This note concerns the chitin-binding type-3 domain-containing protein, or one domain of it.

Target sequence: MSGDPMAALASAIYLARLQLETLADTDDKRLRASGLYPEWAPGDHRQGERYNARDQTWECFSDYDNAVYPDIRPGEAAWYTFNRPLHGTSPETARPFVPVQGAHDLYRAGEYMIWTDGGMYRCLRDTNFSPEDSPADWEITE

Parent antibody Fv, heavy chain (HC) and light chain (LC), each numbered sequentially from its first residue: VH: QVQLVESGAEVKKPGSSVKVSCKASGGIDDRDSISWVRQAPGRGLEWMGRFDPNKDEANYAQNFPGRVTITADKSTSTVYMELRSLTSDDTAVYYCARRDFRFIFDVWGQGTMVTVSS VL: AIRMTQSPSTLSASVGDRVTITCRASQTVLLNLAWYQQKPGKAPKLLIYDASTLQSGVPSRFSGSGSGTEFTLTISSLQPDDFATYYCQQDIINSPATFGQGTRLEIK

The two are predicted to dock like this:
Amino acid sequence: MSGDPMAALASAIYLARLQLETLADTDDKRLRASGLYPEWAPGDHRQGERYNARDQTWECFSDYDNAVYPDIRPGEAAWYTFNRPLHGTSPETARPFVPVQGAHDLYRAGEYMIWTDGGMYRCLRDTNFSPEDSPADWEITE
Amino acid sequence: QVQLVESGAEVKKPGSSVKVSCKASGGIDDRDSISWVRQAPGRGLEWMGRFDPNKDEANYAQNFPGRVTITADKSTSTVYMELRSLTSDDTAVYYCARRDFRFIFDVWGQGTMVTVSS
Amino acid sequence: AIRMTQSPSTLSASVGDRVTITCRASQTVLLNLAWYQQKPGKAPKLLIYDASTLQSGVPSRFSGSGSGTEFTLTISSLQPDDFATYYCQQDIINSPATFGQGTRLEIK
Repeated sequence: MSGDPMAALASAIYLARLQLETLADTDDKRLRASGLYPEWAPGDHRQGERYNARDQTWECFSDYDNAVYPDIRPGEAAWYTFNRPLHGTSPETARPFVPVQGAHDLYRAGEYMIWTDGGMYRCLRDTNFSPEDSPADWEITE
Repeated sequence: QVQLVESGAEVKKPGSSVKVSCKASGGIDDRDSISWVRQAPGRGLEWMGRFDPNKDEANYAQNFPGRVTITADKSTSTVYMELRSLTSDDTAVYYCARRDFRFIFDVWGQGTMVTVSS
Repeated sequence: AIRMTQSPSTLSASVGDRVTITCRASQTVLLNLAWYQQKPGKAPKLLIYDASTLQSGVPSRFSGSGSGTEFTLTISSLQPDDFATYYCQQDIINSPATFGQGTRLEIK
């Protein structure tokens, strides 16, 4: 194989991503290692694939080919069709709130997010509601 | 542990109204909604509308324009469905069903038979 | 409103058969798809929600799959208790809930 430093780096990243799929078996662990996931790009995506976009890490839950809609990105209304956001269970893995679309992307008790007021919130019981719609489901943390 | 108990069967004349009640034995949670679904004899299920306690609002299917009113009495944990201007096509079993925070209809009432005949 | 179309409308099968019922939505419903079983004179019973999640107490021979606009209910080995009518149903946020027209599963 090439002694090219760039080829060696690409190989190392590839191997690290393979290990990530084995070692990170919770959303929290995946979020802690999220820098290893690729940035989302237009094209073919398969179930189980994970990638970064719009200050979130996403998991593809249904195969899709984005070539028909090359300008549509994760985090827009059409993209919730195929992706769920990962939810962290610690302050360090909190991500901006993503409106819940169904049972597959509920916030679970113990999960953290950053609300639109900039505050960090912990989920107290499984919910599809925001802190504005159901304040009792959430606890603001310092 | 929620049980939904509906009011008894009714026989109505064309042009009249019917009001069916649905009592939630465990109370109505702010995060759950109560839907009304009907089924004509030998036919499929047809969603009519729902009451959302969180917003104190009702929402209706388009195929009952102006004929359906869904209300609630939170003090008695009872939701009502009123269907007006009845015709023989409205002969059906009327179910209430809880839609929980997971978007599923996991609890159903026993059904209320409404018969519309001359 | 989102139209839900099931196929077939009637299905004849024998005990032990593998049975597949399909449901197509007129637009994407994400994973927000439930399956119900109904026997004559009874209220519908929830089998599967979120496209593939089995409701508590439902036998493991039932399974669901699909996403977006195409969904299937599969019974891996048909039992006598499984002869009934099956409905798919969608309920996405801010849209009226709708049911498929039903599939009547009959003994052959």

Every structure and every statement about binding here comes from computation; none has been measured at the bench.

## LC Tyr49 to Lys

The mutation replaces an aromatic framework residue, beside CDR-L2, with a long, positively charged one. In the parent sequence, Tyr49 makes only slight contact with target Ala103, in a loop.

According to the prediction, LC Tyr49 to Lys makes the binder much worse at holding the target, so the parent sequence is kept. The model offers no reliable placement for Lys49, so its contacts cannot be described. Loss of the aromatic surface next to a small, nonpolar alanine may contribute.

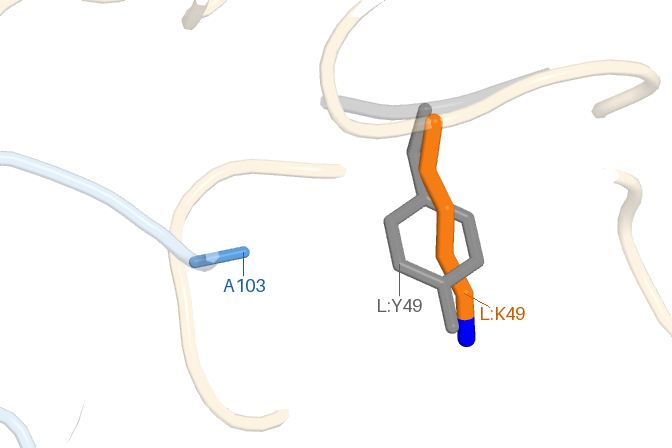
LC Tyr49 to Lys, laid onto the parent pose beside target Ala103, with the old side chain gray, the new one orange and the target blue. Here and below, any dashes link polar atoms that lie close in one sampled model; some don't hold up in repeat predictions, and the text doesn't count them.

## LC Tyr49 to Gly

The same framework position now loses its side chain altogether. Tyr49 still has only its light touch on target Ala103 to give up.

Predicted affinity for the target after LC Tyr49 to Gly: reduced. The parent sequence remains in place. No trustworthy pose emerges for this mutant. Glycine, like lysine, removes the aromatic ring, which is the plainest feature the two mutants share, although so slight a contact explains little by itself.

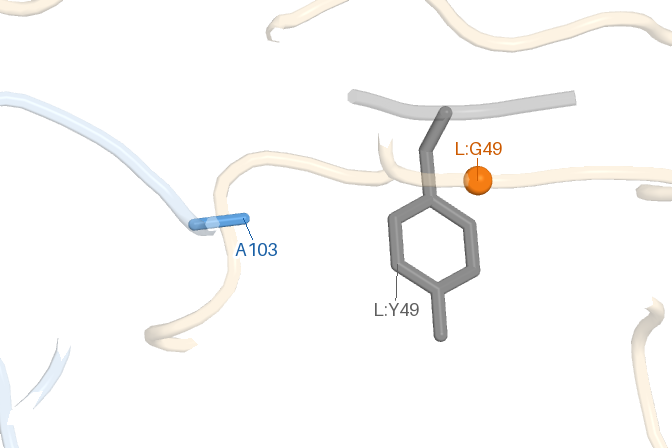
LC Tyr49 to Gly, near target Ala103.

## HC Arg102 to Tyr

This mutation in CDR-H3 exchanges a positive charge for a neutral aromatic ring. Arg102 lies close to target Ala103 and Leu106 but contacts both only marginally.

HC Arg102 to Tyr is predicted to render the binder less potent at binding the target, and it is not carried forward. Where Tyr102 settles is uncertain in the model. The parent contacts do not account for the result; loss of the positive charge is one possibility.

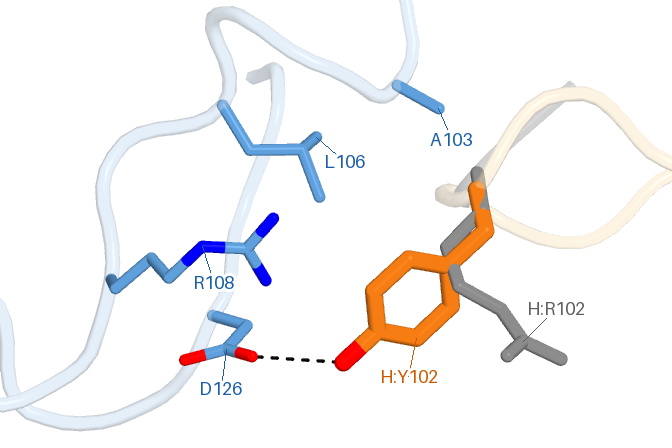
HC Arg102 to Tyr, with target Ala103, Leu106, Arg108 and Asp126.

## HC Arg31 to Tyr

Arg31, in CDR-H1, has the richest set of contacts in the parent sequence. It forms a salt bridge with target Asp137, at a helix, and its side chain hydrogen-bonds to the backbone of Asp126. It also lies against Arg125 and Phe129, despite the like charge of Arg125.

Carrying HC Arg31 to Tyr, the binder is probably a far weaker binder than the parent sequence, which stays unchanged. The new side chain has no well-defined modelled position. Tyrosine is uncharged at ordinary pH and cannot replace the salt bridge, a likely part of the loss.

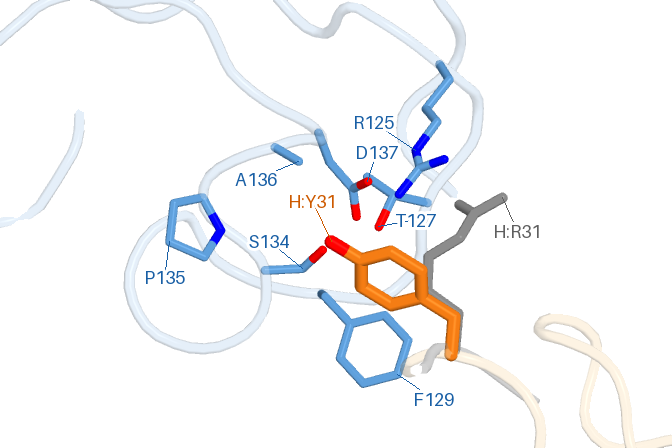
HC Arg31 to Tyr, laid onto the parent pose, with target Arg125, Thr127, Phe129, Ser134, Pro135, Ala136 and Asp137.

## HC Arg102 to Gln

Here the CDR-H3 arginine becomes glutamine, which stays polar but is shorter and uncharged. The residue being replaced has only its faint contacts with target Ala103 and Leu106.

Relative to the parent sequence, HC Arg102 to Gln is predicted to weaken the association with the target. The mutation is dropped. The modelled interface is too uncertain to assign contacts to Gln102. As with tyrosine, the positive charge disappears, which may matter more than the sparse contacts suggest.

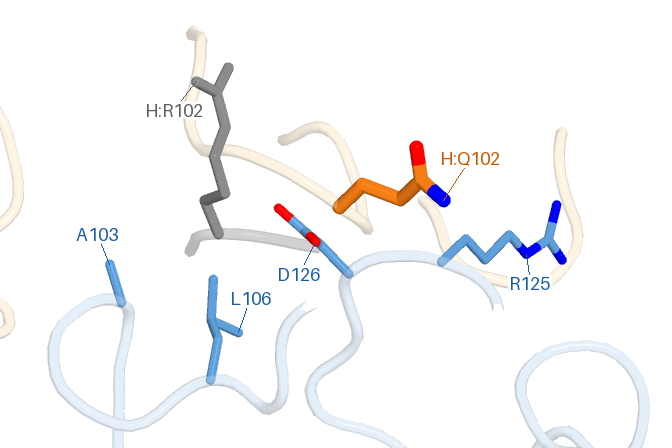
HC Arg102 to Gln, laid onto the parent pose, with target Ala103, Leu106, Arg125 and Asp126.

## HC Asn54 to Asp

In CDR-H2, the Asn54 side chain hydrogen-bonds to the backbone of target Asp133, in a loop. The mutation keeps a similar size and shape but introduces a negative charge.

HC Asn54 to Asp has a predicted binding outlook that is likely negative, and the parent sequence keeps its asparagine. No secure pose is available for the mutant. A negative charge placed near the acidic Asp133 probably meets repulsion.

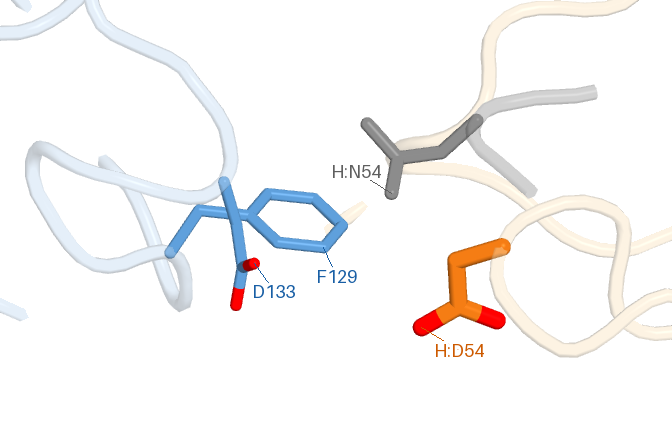
HC Asn54 to Asp, near target Phe129 and Asp133.

## HC Phe101 to Thr

Phe101, in CDR-H3, rests against target Leu106 and Asp126, while its backbone hydrogen-bonds to Asn128. The mutation substitutes a small, polar side chain for the large aromatic one.

According to the prediction, HC Phe101 to Thr makes the binder worse at holding the target. The parent sequence stands. The model cannot settle on an interface for Thr101. Threonine offers far less nonpolar surface to Leu106, a plausible cause of the decline.

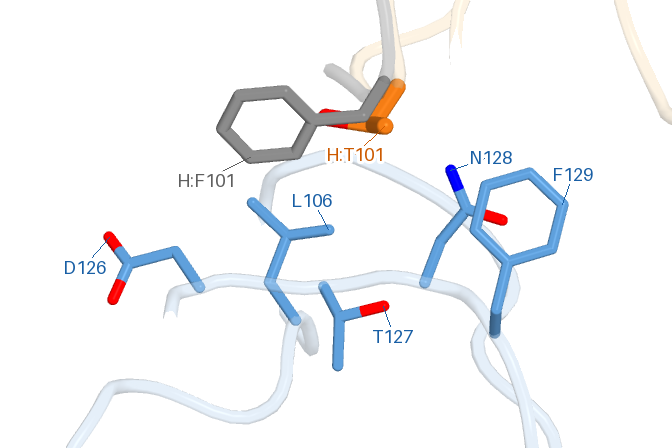
HC Phe101 to Thr, laid onto the parent pose, with target Leu106, Asp126, Thr127, Asn128 and Phe129.

## HC Phe103 to Arg

Also in CDR-H3, Phe103 lies against target Gly102 and Asn128, both in loops. Arginine is comparably large but flexible and positively charged.

Predicted affinity for the target after HC Phe103 to Arg: strongly reduced. Phe103 is retained. The mutant's contacts remain unresolved. Arginine fills space but lacks the nonpolar aromatic face, which this position probably uses.

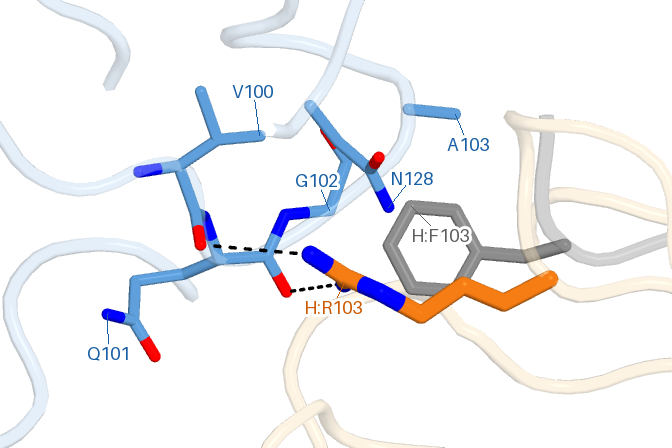
HC Phe103 to Arg, with target Val100, Gln101, Gly102, Ala103 and Asn128.

## HC Arg31 to Phe

Arg31 is tested again, this time against a purely nonpolar ring. At stake are the salt bridge with target Asp137, the side-chain hydrogen bond to the backbone of Asp126, and the packing on Arg125 and Phe129.

HC Arg31 to Phe is predicted to render the binder much less potent at binding the target, and the parent sequence does not change. Phe31 has no dependable modelled placement. Like tyrosine, phenylalanine cannot pair with the negative charge of Asp137, so the lost charge is the likeliest common cause.

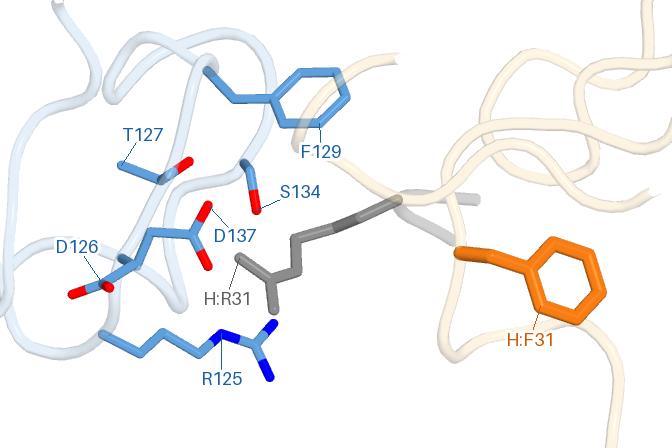
HC Arg31 to Phe, laid onto the parent pose, with target Arg125, Asp126, Thr127, Phe129, Ser134 and Asp137.

## HC Phe103 to Ser

The mutation reduces Phe103 to a small, polar side chain, removing the ring that lies on target Gly102 and Asn128.

Carrying HC Phe103 to Ser, the binder is probably weaker than the parent sequence, which is retained. The prediction does not fix the position of Ser103. Serine, like arginine, lacks an aromatic face, consistent with a need for one here.

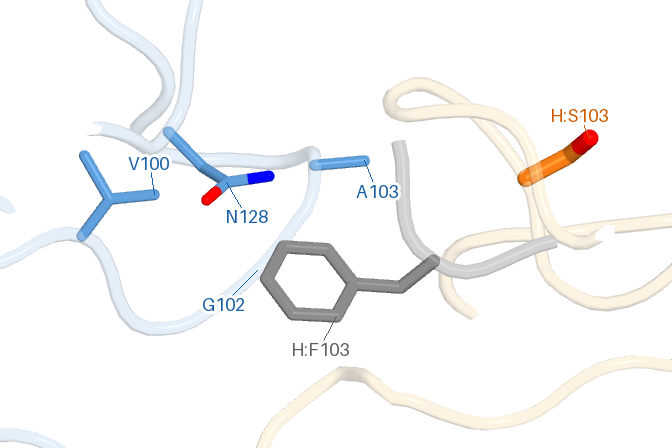
HC Phe103 to Ser, laid onto the parent pose, with target Val100, Gly102, Ala103 and Asn128.

## HC Asn54 to Leu with HC Phe101 to Tyr

Two mutations arrive together. Asn54 gives up its side-chain hydrogen bond to the backbone of target Asp133 in exchange for a nonpolar side chain. Phe101, which packs on Leu106 and Asp126, gains a hydroxyl group.

Relative to the parent sequence, the pair is predicted to strengthen the association with the target. Both mutations enter the new parent sequence. Leu54 now packs on target Phe129, while Tyr101 keeps the packing and the backbone hydrogen bond to Asn128 seen with phenylalanine. The new nonpolar contact may help, but the two effects cannot be separated.

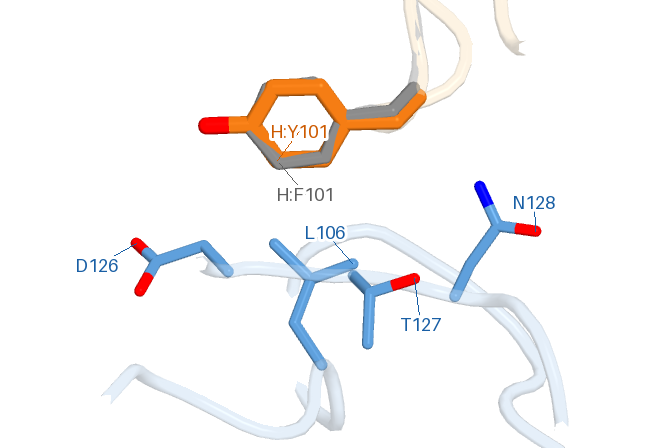
HC Phe101 to Tyr, with target Leu106, Asp126, Thr127 and Asn128.

## HC Phe103 to Gln with LC Ile93 to Tyr

In the updated parent sequence, HC Phe103 packs on target Gln101, Gly102 and Asn128. LC Ile93, in CDR-L3, packs on Gln101. The mutant puts a polar, uncharged side chain at the first position and an aromatic one at the second.

HC Phe103 to Gln with LC Ile93 to Tyr has a predicted binding outlook that is likely strongly negative, so neither mutation is kept. No contacts can be assigned with confidence. Losing the Phe103 ring may again contribute, but the share due to Tyr93 is unknown.

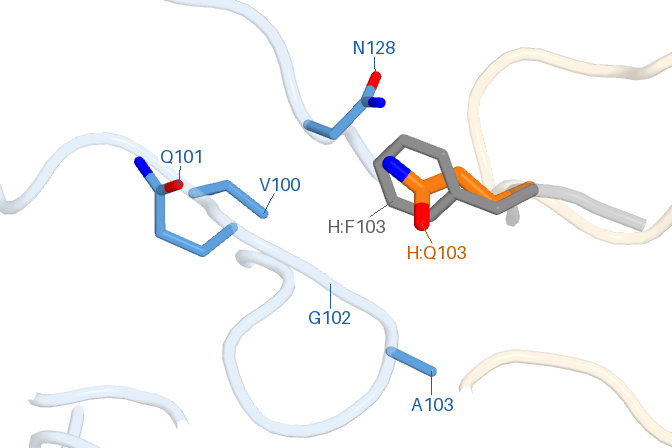
HC Phe103 to Gln, with target Val100, Gln101, Gly102, Ala103 and Asn128.

## LC Ile93 to Arg

Ile93 is now mutated alone, from a nonpolar side chain to a long, positively charged one. The packing on target Gln101 is what it stands to lose.

According to the prediction, LC Ile93 to Arg makes the binder much better at holding the target, and the mutation joins the parent sequence. The Arg93 side chain hydrogen-bonds to the backbone of Val100 and Asn128, and to the Asn128 side chain. Elsewhere, HC Arg31 gains packing on Asp137. A polar side chain that can reach these loop groups probably suits the site better than isoleucine.

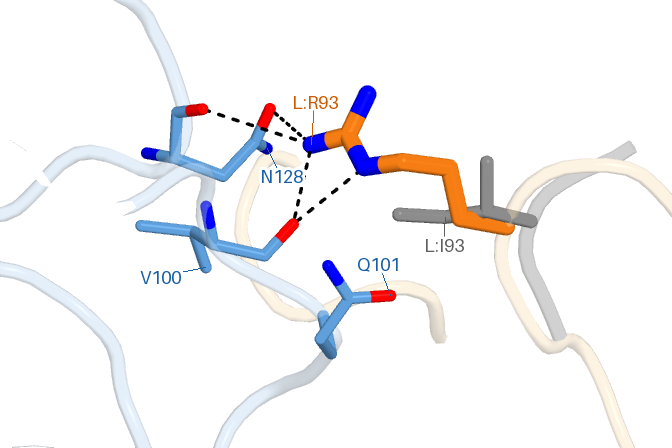
LC Ile93 to Arg, with target Val100, Gln101 and Asn128.

## LC Asn32 to Thr

Asn32, in CDR-L1, uses its side chain to hydrogen-bond to the backbone of target Gln101. Threonine is also polar, but smaller.

Predicted affinity for the target after LC Asn32 to Thr: reduced. Asn32 stays. Thr32 packs on Gly102 instead, and the hydrogen bond to Gln101 is gone. That lost bond is a reasonable explanation.

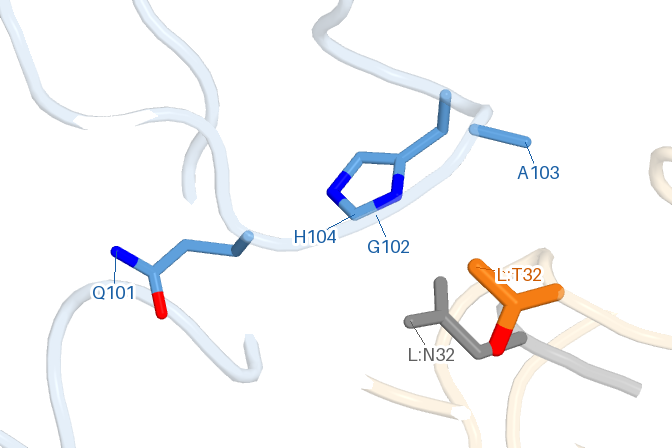
LC Asn32 to Thr, with target Gln101, Gly102, Ala103 and His104.

## HC Leu54 to Asn with HC Arg102 to Leu

One mutation restores the original asparagine at position 54, where Leu54 packs on target Phe129. The other makes Arg102, still only skimming Ala103 and Leu106, nonpolar.

The pair is predicted to render the binder much less potent at binding the target, and the parent sequence keeps Leu54 and Arg102. Asn54 has only weak contact with Phe129 and Asp133, whereas Leu102 packs on Leu106. HC Arg31 also loses its packing on Asp137. The gain at Leu106 evidently does not compensate, but the damage cannot be assigned to either mutation.

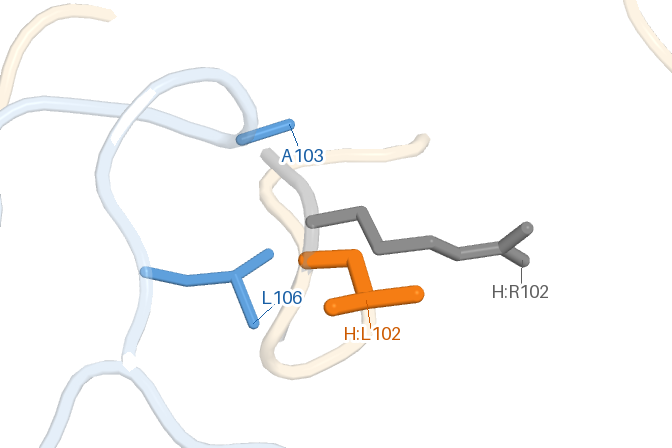
HC Arg102 to Leu, near target Ala103 and Leu106.

## LC Leu30 to Gly

Leu30, in CDR-L1, packs on target Tyr80 and Thr81, in a helix, and on Gln101. Glycine removes the whole side chain.

Carrying LC Leu30 to Gly, the binder is probably stronger than the parent sequence, and the mutation is carried forward. Gly30 makes only minor contact with Tyr80 and Thr81. HC Phe103 gains packing on Val100, while HC Asp29 loses a salt bridge with Arg125. On balance, the contacts do not explain the improvement; relief of crowding is only a possibility.

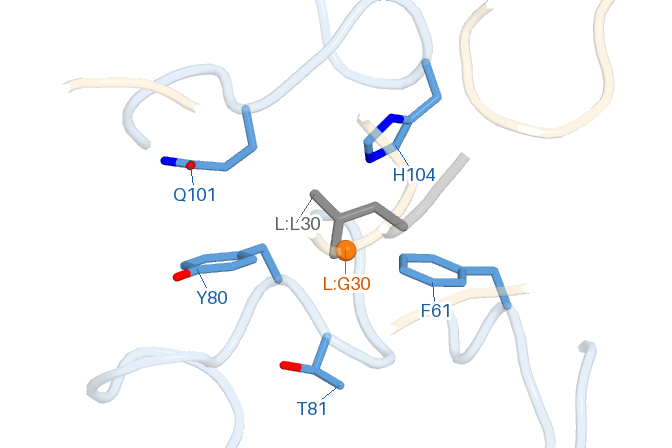
LC Leu30 to Gly, with target Phe61, Tyr80, Thr81, Gln101 and His104.

## LC Gly30 to Glu with LC Asn32 to Thr

Gly30, with its minor contacts to target Tyr80 and Thr81, receives a negatively charged side chain. Alongside it, threonine again replaces Asn32 and its side-chain hydrogen bond to the Gln101 backbone.

Relative to the parent sequence, the pair is predicted to weaken the association with the target greatly, and neither mutation is kept. Glu30 packs on Phe61, Tyr80 and His104 but sits near the like charge of Asp105. Thr32 hydrogen-bonds to the Ala103 backbone. HC Arg102 and LC Tyr49 lose packing on Ala103, and LC Thr28 loses a hydrogen bond to Thr81. Charge repulsion may contribute, though the two effects remain entangled.

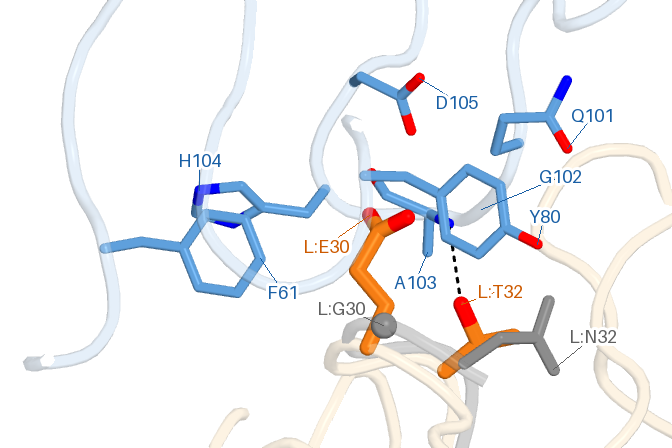
LC Gly30 to Glu and LC Asn32 to Thr, with target Phe61, Tyr80, Gln101, Gly102, Ala103, His104 and Asp105.

## The resulting sequence

The best design overall carries HC Asn54 to Leu, HC Phe101 to Tyr, LC Ile93 to Arg and LC Leu30 to Gly. It is predicted to bind far better than the starting sequence, with a confidently modelled interface.

Final antibody Fv, HC and LC: VH: QVQLVESGAEVKKPGSSVKVSCKASGGIDDRDSISWVRQAPGRGLEWMGRFDPLKDEANYAQNFPGRVTITADKSTSTVYMELRSLTSDDTAVYYCARRDYRFIFDVWGQGTMVTVSS VL: AIRMTQSPSTLSASVGDRVTITCRASQTVGLNLAWYQQKPGKAPKLLIYDASTLQSGVPSRFSGSGSGTEFTLTISSLQPDDFATYYCQQDIRNSPATFGQGTRLEIK

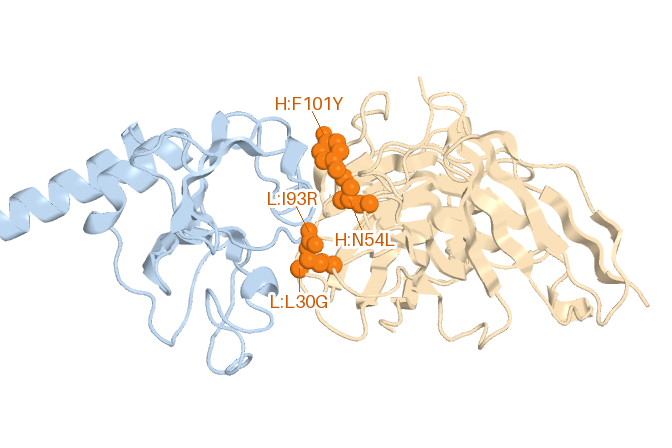
The whole final complex, with the target pale blue, the binder pale orange and the side chains that differ from the start shown as orange spheres.

## What this target wants from a binder

The predictions favor a positive charge at HC position 31, where arginine pairs with target Asp137 and both aromatic replacements fare much worse. At HC 103 they favor phenylalanine against the loop around Gly102 and Asn128; arginine and serine each weaken the prediction, as does glutamine in a paired mutant. HC 101 appears to want a large aromatic side chain: threonine is unfavorable, while tyrosine is accepted within an improved pair.

At HC 54, a negative charge near Asp133 is best avoided. Leucine against Phe129 looks promising, but it is never tested alone. Arginine is the favored choice at HC 102, although its slight contacts leave the reason open.

On LC, the clearest gain comes from arginine at position 93, which reaches Val100 and Asn128. Asparagine at 32 is preferred to threonine, and tyrosine at 49 to lysine or glycine. At LC 30, the predictions favor glycine over leucine; glutamate there is suspect, but it is tested only alongside a second mutation.